# A helical minibinder against a Brassica zinc-binding domain protein

The surface that the binder covers is largely helical, with exposed tryptophans, a phenylalanine, prolines and leucines interspersed with positively charged side chains. It belongs to the reverse transcriptase zinc-binding domain-containing protein of Brassica. The 64-residue binder lays two helices, joined by a loop, across it.

Target sequence: MPRYSASRTWEELRNRAPLVSWSSSVWFKMATPRHAFLMWIAHNDRMPTRVRLSSWGLGTSTSCCFCDSALETKDHLLLGCEISEQIWKLVLRRLGYTHSAFMTWTSFIEWISLKDSTTPLILKRLVAHATIYNIWAERNKRLHQGISSTPQTIYKLIDRNIRDTILGKKNIKKSFKTLMLSWLRNV

Starting binder: MTILELLDEYYEPEEKIFIKWAKDMEDDDDEEDYDKLYKILQKKFDEFEKEFKERIKKDKEKNQ

The two are predicted to dock like this:
């Protein structure tokens, strides 16, 4: 006869709890699937950063691919590195914010989870997704191909991604016209 | 074996599965379907990372 235990019951409840209160920040109806996949990877600590690869036993440097002066962790690479911070500054200013870039992944996720009066939530999420994706793409290009782009060039790619996404869905939902007006307001 | 080859071997197939699954659910507004996808991805990445660590360990043993 099996016995009930407090420890087993706690594990069963924990395992049945929703994995993600953040799920709509990672996936939402308008999301670009490739960008959303990377967001899932980043949020769940599955990114193959140099720190993570080294922890698996690969004989690789752990230094940030961008700055070579800090460890390549998810938070540093995507948010805290000088290169990434410059990109975020451009993006946030475009959206109408005057704040500095994010310092932690937790604060970043909180930001894209909250409605505010500055920017429509869908636009915040589209821009956040594209920014994370293009920072990671730049990291891979520098690491594997020796090709570097400036923060301004990366920002232009992000702008192109957002315009293409909104325009590609304009004829399906008329409410997306307001998203394009919001994105173009601070050009 | 380069980092690019590892990324292609382990991450790209899972990205393709995710994209297909996400497109299949675009007409379904049920957030619980996304929770099911995320649980499947967590399991797949747990298995992938275990297999990857074992391959690195075996490569080190061969080079010793």
């Amino acid at each position: 006869m099996p016995r009930y235990s407090a420890s087993r019951t706690w594990e069963e409840l924990r395992n049945r709890a929703p994995l993600v209160s953040w799920s709509s920040s990672v996936w939402f109806k308008m999301a670009t699937p490739r960008h959303a996949f990377l967001m899932w990877i980043a949020h769940n600590d599955r990114m193959p950063t140099r720190v993570r690869l080294s922890s698996w036993g690969l004989g690789t440097s752990t230094s940030c691919c961008f700055c070579d002066s800090a460890l390549e962790t998810k938070d540093h690479l995507l948010l805290g590195c000088e290169i990434s911070e410059q990109i975020w500054k451009l993006v946030l200013r475009r959206l109408g914010y005057t704040h500095s870039a994010f310092m932690t992944w937790t604060s970043f996720i909180e930001w894209i989870s909250l409605k505010d009066s500055t920017t429509p939530l869908i636009l915040k999420r589209l821009v956040a997704h594209a920014t994370i994706y293009n920072i990671w793409a730049e990291r891979n290009k520098r690491l594997h191909q020796g090709i570097s782009s400036t923060p301004q060039t990366i920002y232009k790619l992000i702008d192109r991604n957002i315009r293409d996404t909104i325009l590609g869905k304009k004829n399906i939902k008329k409410s997306f016209k307001t998203l394009m007006l919001s994105w173009l307001r601070n050009v | 074996m380069t980092i690019l080859e590892l990324l292609d071997e382990y991450y790209e197939p899972e990205e393709k599965i995710f994209i297909k699954w996400a497109k299949d659910m675009e007409d379904d507004d049920d957030e619980e379907d996304y929770d099911k996808l995320y649980k499947i991805l967590q399991k797949k990445f747990d298995e992938f990372e275990k297999e990857f660590k074992e391959r690195i360990k075996k490569d080190k043993e061969k080079n010793q």

Every structure and outcome here is computed, and none rests on measurement. Each candidate makes substitutions in the best design so far and is compared with it.

## L41A and Q42Y

In the binder's second helix, Leu41 and Gln42 rest against target Trp40, and Gln42 hydrogen-bonds to target Asn44 and Arg46. Predicted binding after L41A and Q42Y is far worse than that of the starting design. No reliable pose emerges. Alanine may leave Trp40 uncovered, or tyrosine may crowd a polar site.

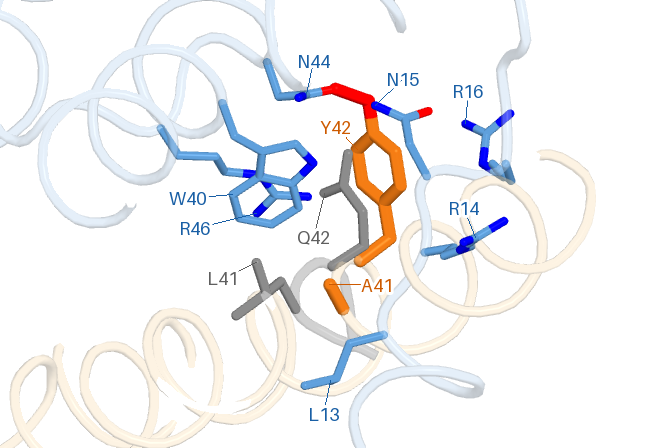
L41A and Q42Y near target Trp40, Asn44 and Arg46, with old side chains gray, new ones orange and target residues blue. Only one of the repeated predictions is pictured each time, with dashes for its possible hydrogen bonds; the discussion ignores those that don't recur across predictions.

## I3L and D29N

Binder Ile3, in the first helix, touches target Leu53 and His144, while the loop's Asp29 pairs with target Lys29. With I3L and D29N, modelled binding stays about level. The binder shifts, Leu3 meets target Leu58, and Asn29 has no steady partner. The lost salt bridge may contribute little.

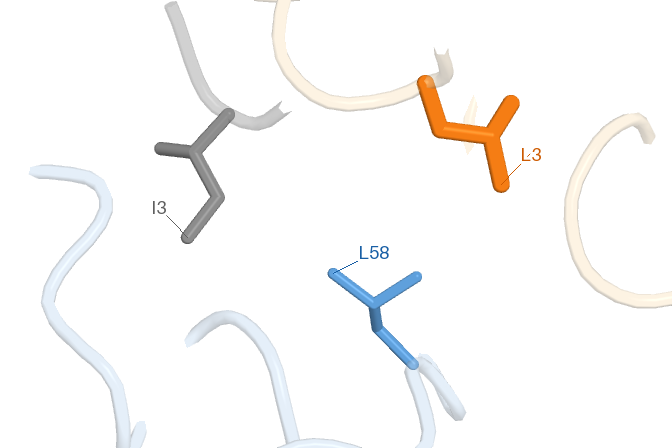
I3L beside target Leu58, with the old binder overlaid on the new pose.

## E15G and Y38M

Binder Glu15 forms a salt bridge with target Arg34 and lies against Phe37. Binder Tyr38 contacts target Trp22, Ser23 and Trp40 and hydrogen-bonds to nearby backbone. The E15G, Y38M variant is expected to be less able to bind. In a shifted pose, Gly15 loses contact and Met38 keeps only Trp40. Losing the charge pair may matter, as may glycine's tendency to loosen helices.

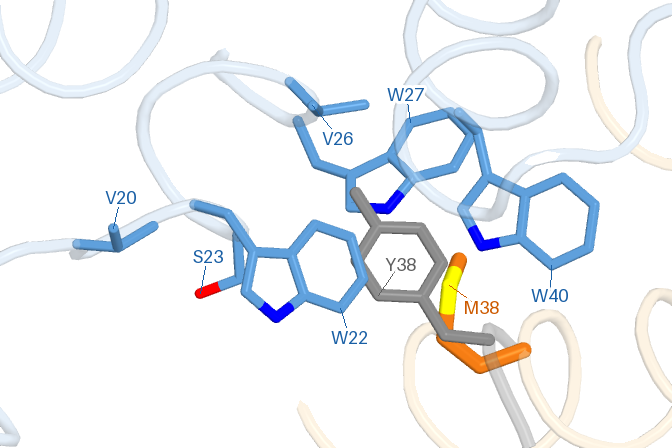
Y38M among target Trp22, Ser23, Trp27 and Trp40.

## Y34D and Q42D

Binder Tyr34 leans on and hydrogen-bonds to target Trp27, and binder Gln42 engages target Trp40, Asn44 and Arg46. Computed binding after Y34D and Q42D is worse than that of the best design so far. The pose moves, Asp34 only grazes target Ser23, and Asp42 pairs with target Arg14 and Arg46. These salt bridges apparently cannot replace the lost hydrogen bonds and tryptophan contacts.

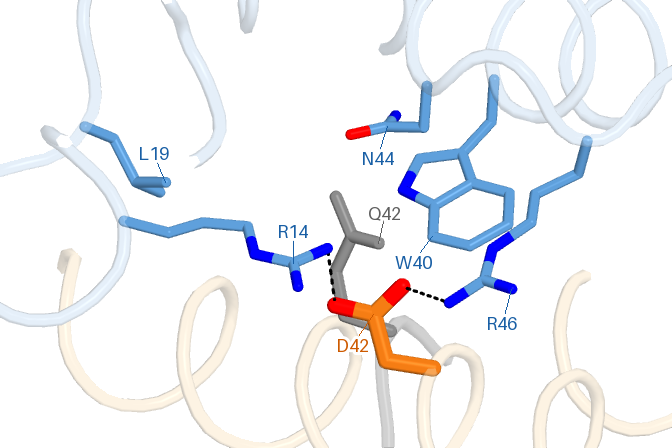
Q42D with target Arg14, Trp40, Asn44 and Arg46.

## L4Y, D24K and Q42H

Binder Leu4 touches target His144, Asp24 has no lasting contact, and Gln42 sits against target Trp40. With L4Y, D24K and Q42H, predicted binding is essentially unchanged. Tyr4 reaches target Leu143 as well as His144, and Lys24 remains free. His42 preserves the Trp40 contact and the hydrogen bonds to target Asn44 and Arg46, which probably explains why it is tolerated.

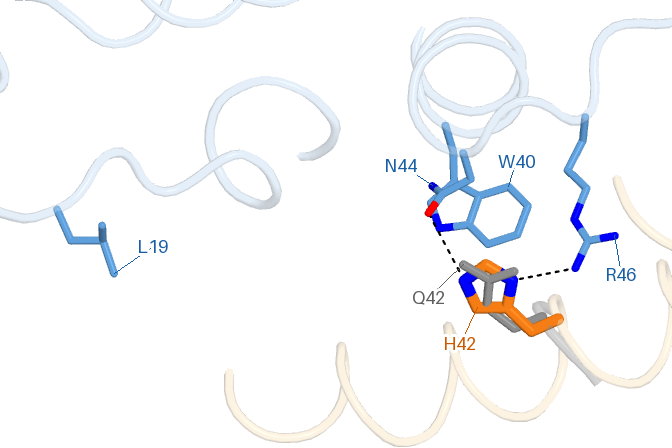
Q42H beside target Trp40, Asn44 and Arg46.

## L6R and L41I

Binder Leu6 has no steady partner, whereas Leu41 covers target Trp40. The L6R, L41I variant is predicted to be far less able to bind. It cannot be placed with confidence. Isoleucine branches close to the backbone and may fit Trp40 poorly, or the added arginine may be repelled by this basic surface.

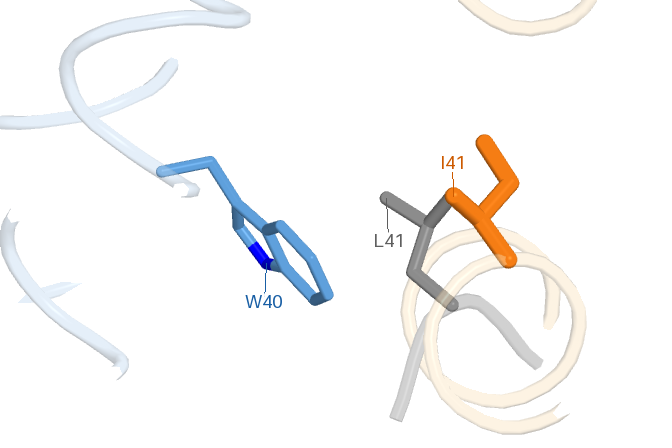
L41I next to target Trp40.

## F18W, F45K and K60V

Binder Phe18 contacts target Trp27, Ala36 and Phe37; binder Phe45 nestles among target Phe37, Trp40, Ile41 and Arg46; and binder Lys60 hydrogen-bonds to the backbone of target Gly57. With F18W, F45K and K60V, modelled binding falls steeply. No dependable pose remains. Placing lysine in a hydrophobic patch beside an arginine is a plausible cause, though the substitutions are not separated.

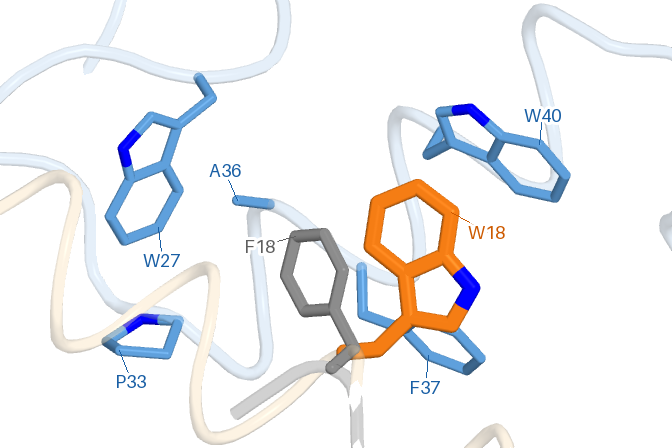
F18W near target Trp27, Ala36 and Phe37, with the variant overlaid on the earlier pose.

## L7F and D46G

Binder Leu7 lies against target Pro48, and binder Asp46 pairs with target Arg46. Predicted binding after L7F and D46G is far worse than that of the best design so far. The binder's position becomes uncertain. Phenylalanine may be too bulky, while glycine removes a charge and could weaken the second helix.

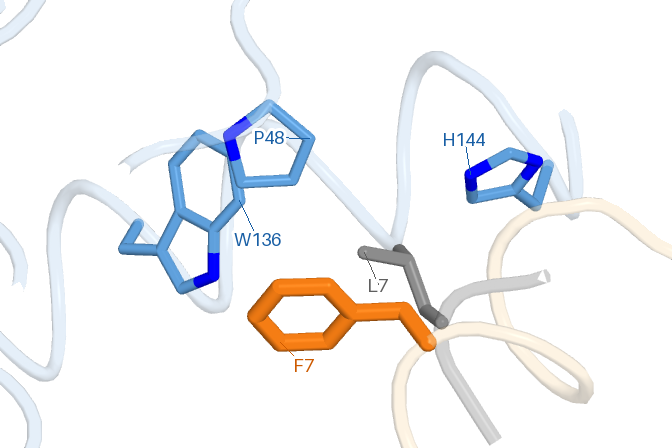
L7F near target Pro48, Trp136 and His144.

## I3L and Y38D

Binder Ile3 touches target Leu53 and His144, and binder Tyr38 spans target Trp22, Ser23 and Trp40. The I3L, Y38D variant is expected to bind about as well. The pose shifts, Leu3 brushes target Leu58, and Asp38 touches Trp22 and hydrogen-bonds to Trp40. That bond may compensate for the missing ring.

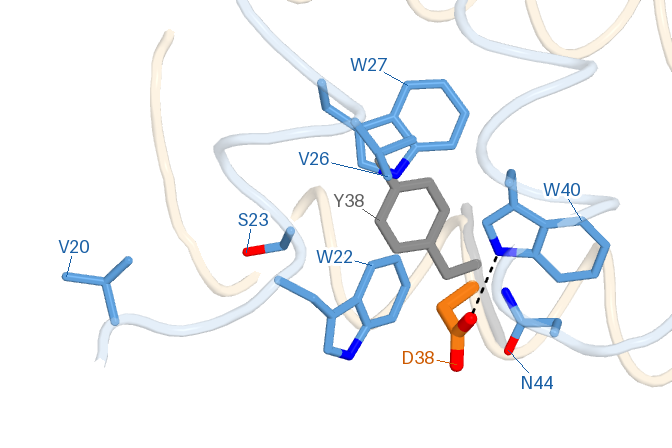
Y38D among target Trp22, Ser23, Trp27 and Trp40.

## F18S, Y34V and E49Q

Binder Phe18 and Tyr34 both touch target Trp27, while binder Glu49 pairs with target Arg46 and Arg52 and rests on Trp56. With F18S, Y34V and E49Q, computed binding drops sharply. There is no trustworthy pose to inspect. Lost aromatic surface and lost charge could both contribute.

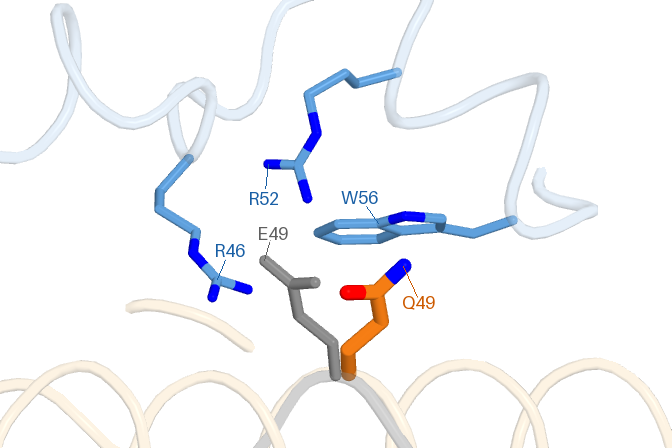
E49Q near target Arg46, Arg52 and Trp56, with the variant overlaid on the earlier pose.

## L7V, E49D and K53S

Binder Leu7 meets target Pro48, and binder Glu49 and Lys53 lie along target Trp56. Modelled binding after L7V, E49D and K53S is worse than that of the best design so far. In a shifted pose, Val7 keeps Pro48 and Asp49 keeps the salt bridges, but Asp49 leaves Trp56 and Ser53 scarcely reaches it. The longer side chains probably help by covering the ring with their methylene groups.

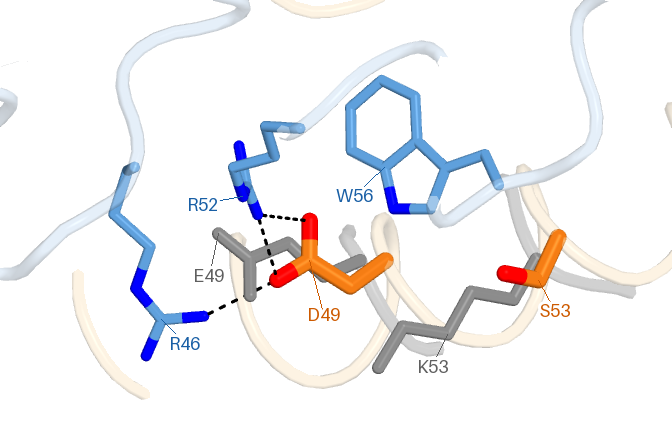
E49D and K53S with target Arg46, Arg52 and Trp56.

## K23E and D35S

Binder Lys23 makes no steady contact, and binder Asp35 only skims target Ser23. The K23E, D35S variant is predicted to be better able to bind, and it is carried forward. The pose shifts: Glu23 grazes target Pro33, Ser35 is free, and binder Leu6 meets target Pro48. These contacts do not clearly explain the gain.

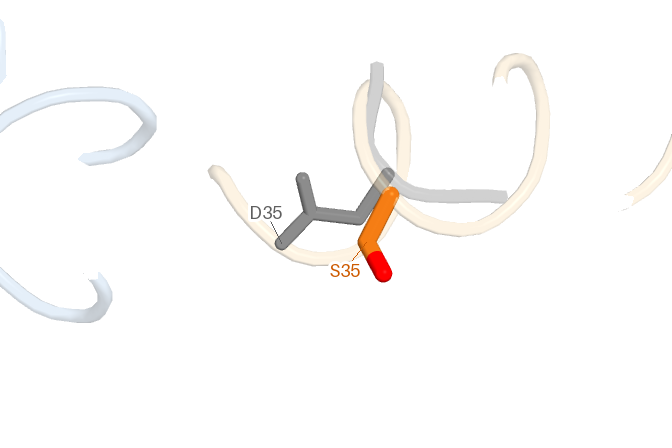
D35S, with the old binder overlaid on the new pose and no target residue near enough to draw.

## I19D and Y34L

Binder Ile19 now touches target Pro33 and Arg34, and binder Tyr34 rests on target Trp27. Predicted binding after I19D and Y34L is better than that of the best design so far, and both are kept. Asp19 loses contact, while Leu34 still covers Trp27. As the pose moves, binder Glu12 and the backbone of Pro13 engage target Arg34. Either this rearrangement or leucine's nonpolar fit could account for the gain.

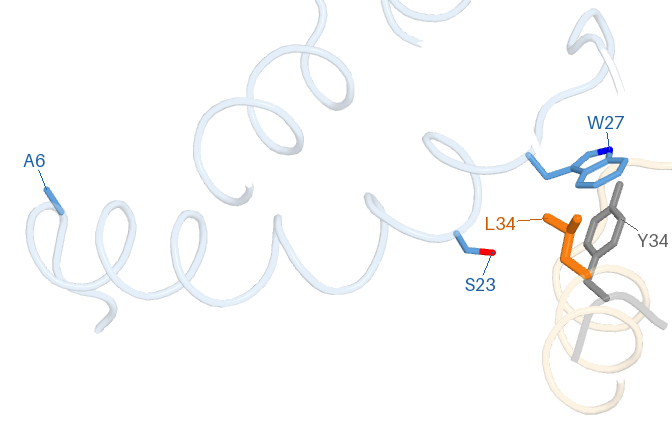
Y34L near target Ala6, Ser23 and Trp27.

## E14I, D19I and A22V

In the binder's first helix, Glu14 and Asp19 now lack steady partners, and Ala22 just reaches target Pro33. With E14I, D19I and A22V, computed binding goes up, and all three are carried forward. Ile14 meets target Phe37, the restored Ile19 meets Pro33, and Val22 spans target Trp27 and Pro33. Fuller hydrophobic coverage seems to outweigh the loss of the recently gained bonds to target Arg34.

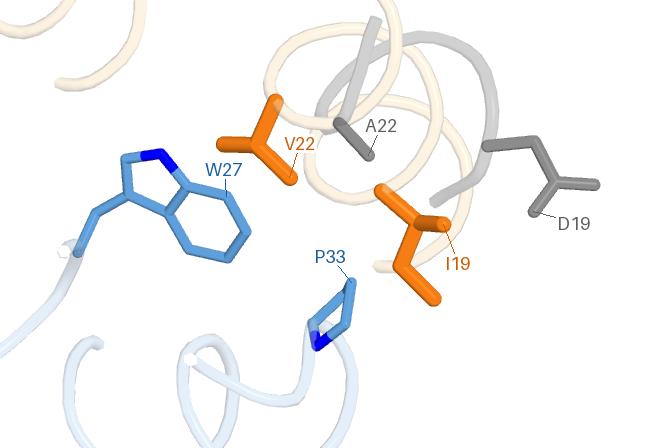
A22V and D19I beside target Trp27 and Pro33, with the old binder overlaid on the new pose.

## E15I and Y38L

Binder Glu15 pairs with target Arg34 and touches Phe37, and binder Tyr38 contacts target Trp22, Ser23 and Trp40. The E15I, Y38L variant is expected to be far less able to bind. Ile15 keeps its neighbors but loses the salt bridge, although binder Glu12 forms one with Arg34. Leu38 touches target Trp27 and Trp40 but leaves Trp22 and Ser23. As with E15G and Y38M, losing the acid at 15 or the Trp22 contact may be responsible.

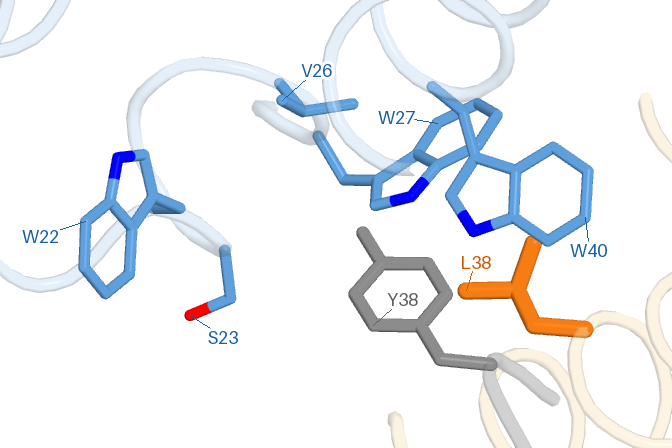
Y38L among target Trp22, Ser23, Trp27 and Trp40.

## The resulting design

The best design overall carries E14I, A22V, K23E, Y34L and D35S. Its interface is modelled with confidence, and its predicted binding is far better than that of the starting design.

Final binder: MTILELLDEYYEPIEKIFIKWVEDMEDDDDEEDLSKLYKILQKKFDEFEKEFKERIKKDKEKNQ

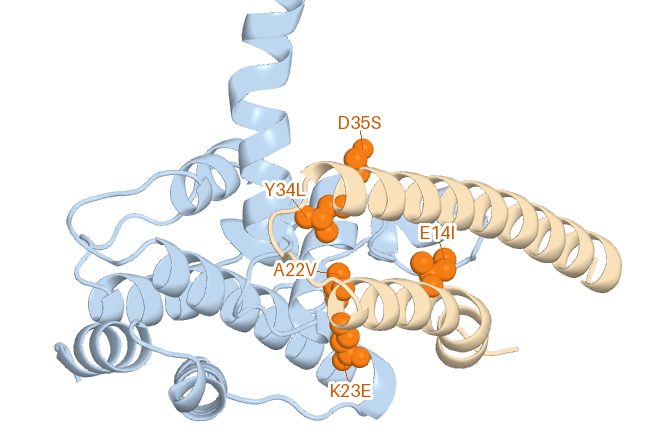
The final complex, with the target pale blue, the binder pale orange and side chains that differ from the start as orange spheres.

## What this target wants from a binder

The predictions favor nonpolar coverage of target Trp27, Pro33 and Phe37, supplied by binder Ile14, Phe18, Ile19, Val22 and Leu34. Around target Trp40, they favor keeping binder Leu41 and Phe45, with glutamine or histidine at 42 and a hydrogen-bonding side chain, tyrosine or aspartate, at 38. Binder Glu15, Asp46 and Glu49 complement the target's arginines, and the length of Glu49 and Lys53 appears to suit target Trp56.

Because the substitutions come in groups, these individual preferences remain inferences. On that footing, the predictions argue against glycine in place of the interface acids, charge at binder position 45, aliphatic residues at 38 combined with loss of Glu15, and shorter side chains that offer a salt bridge while uncovering a target tryptophan.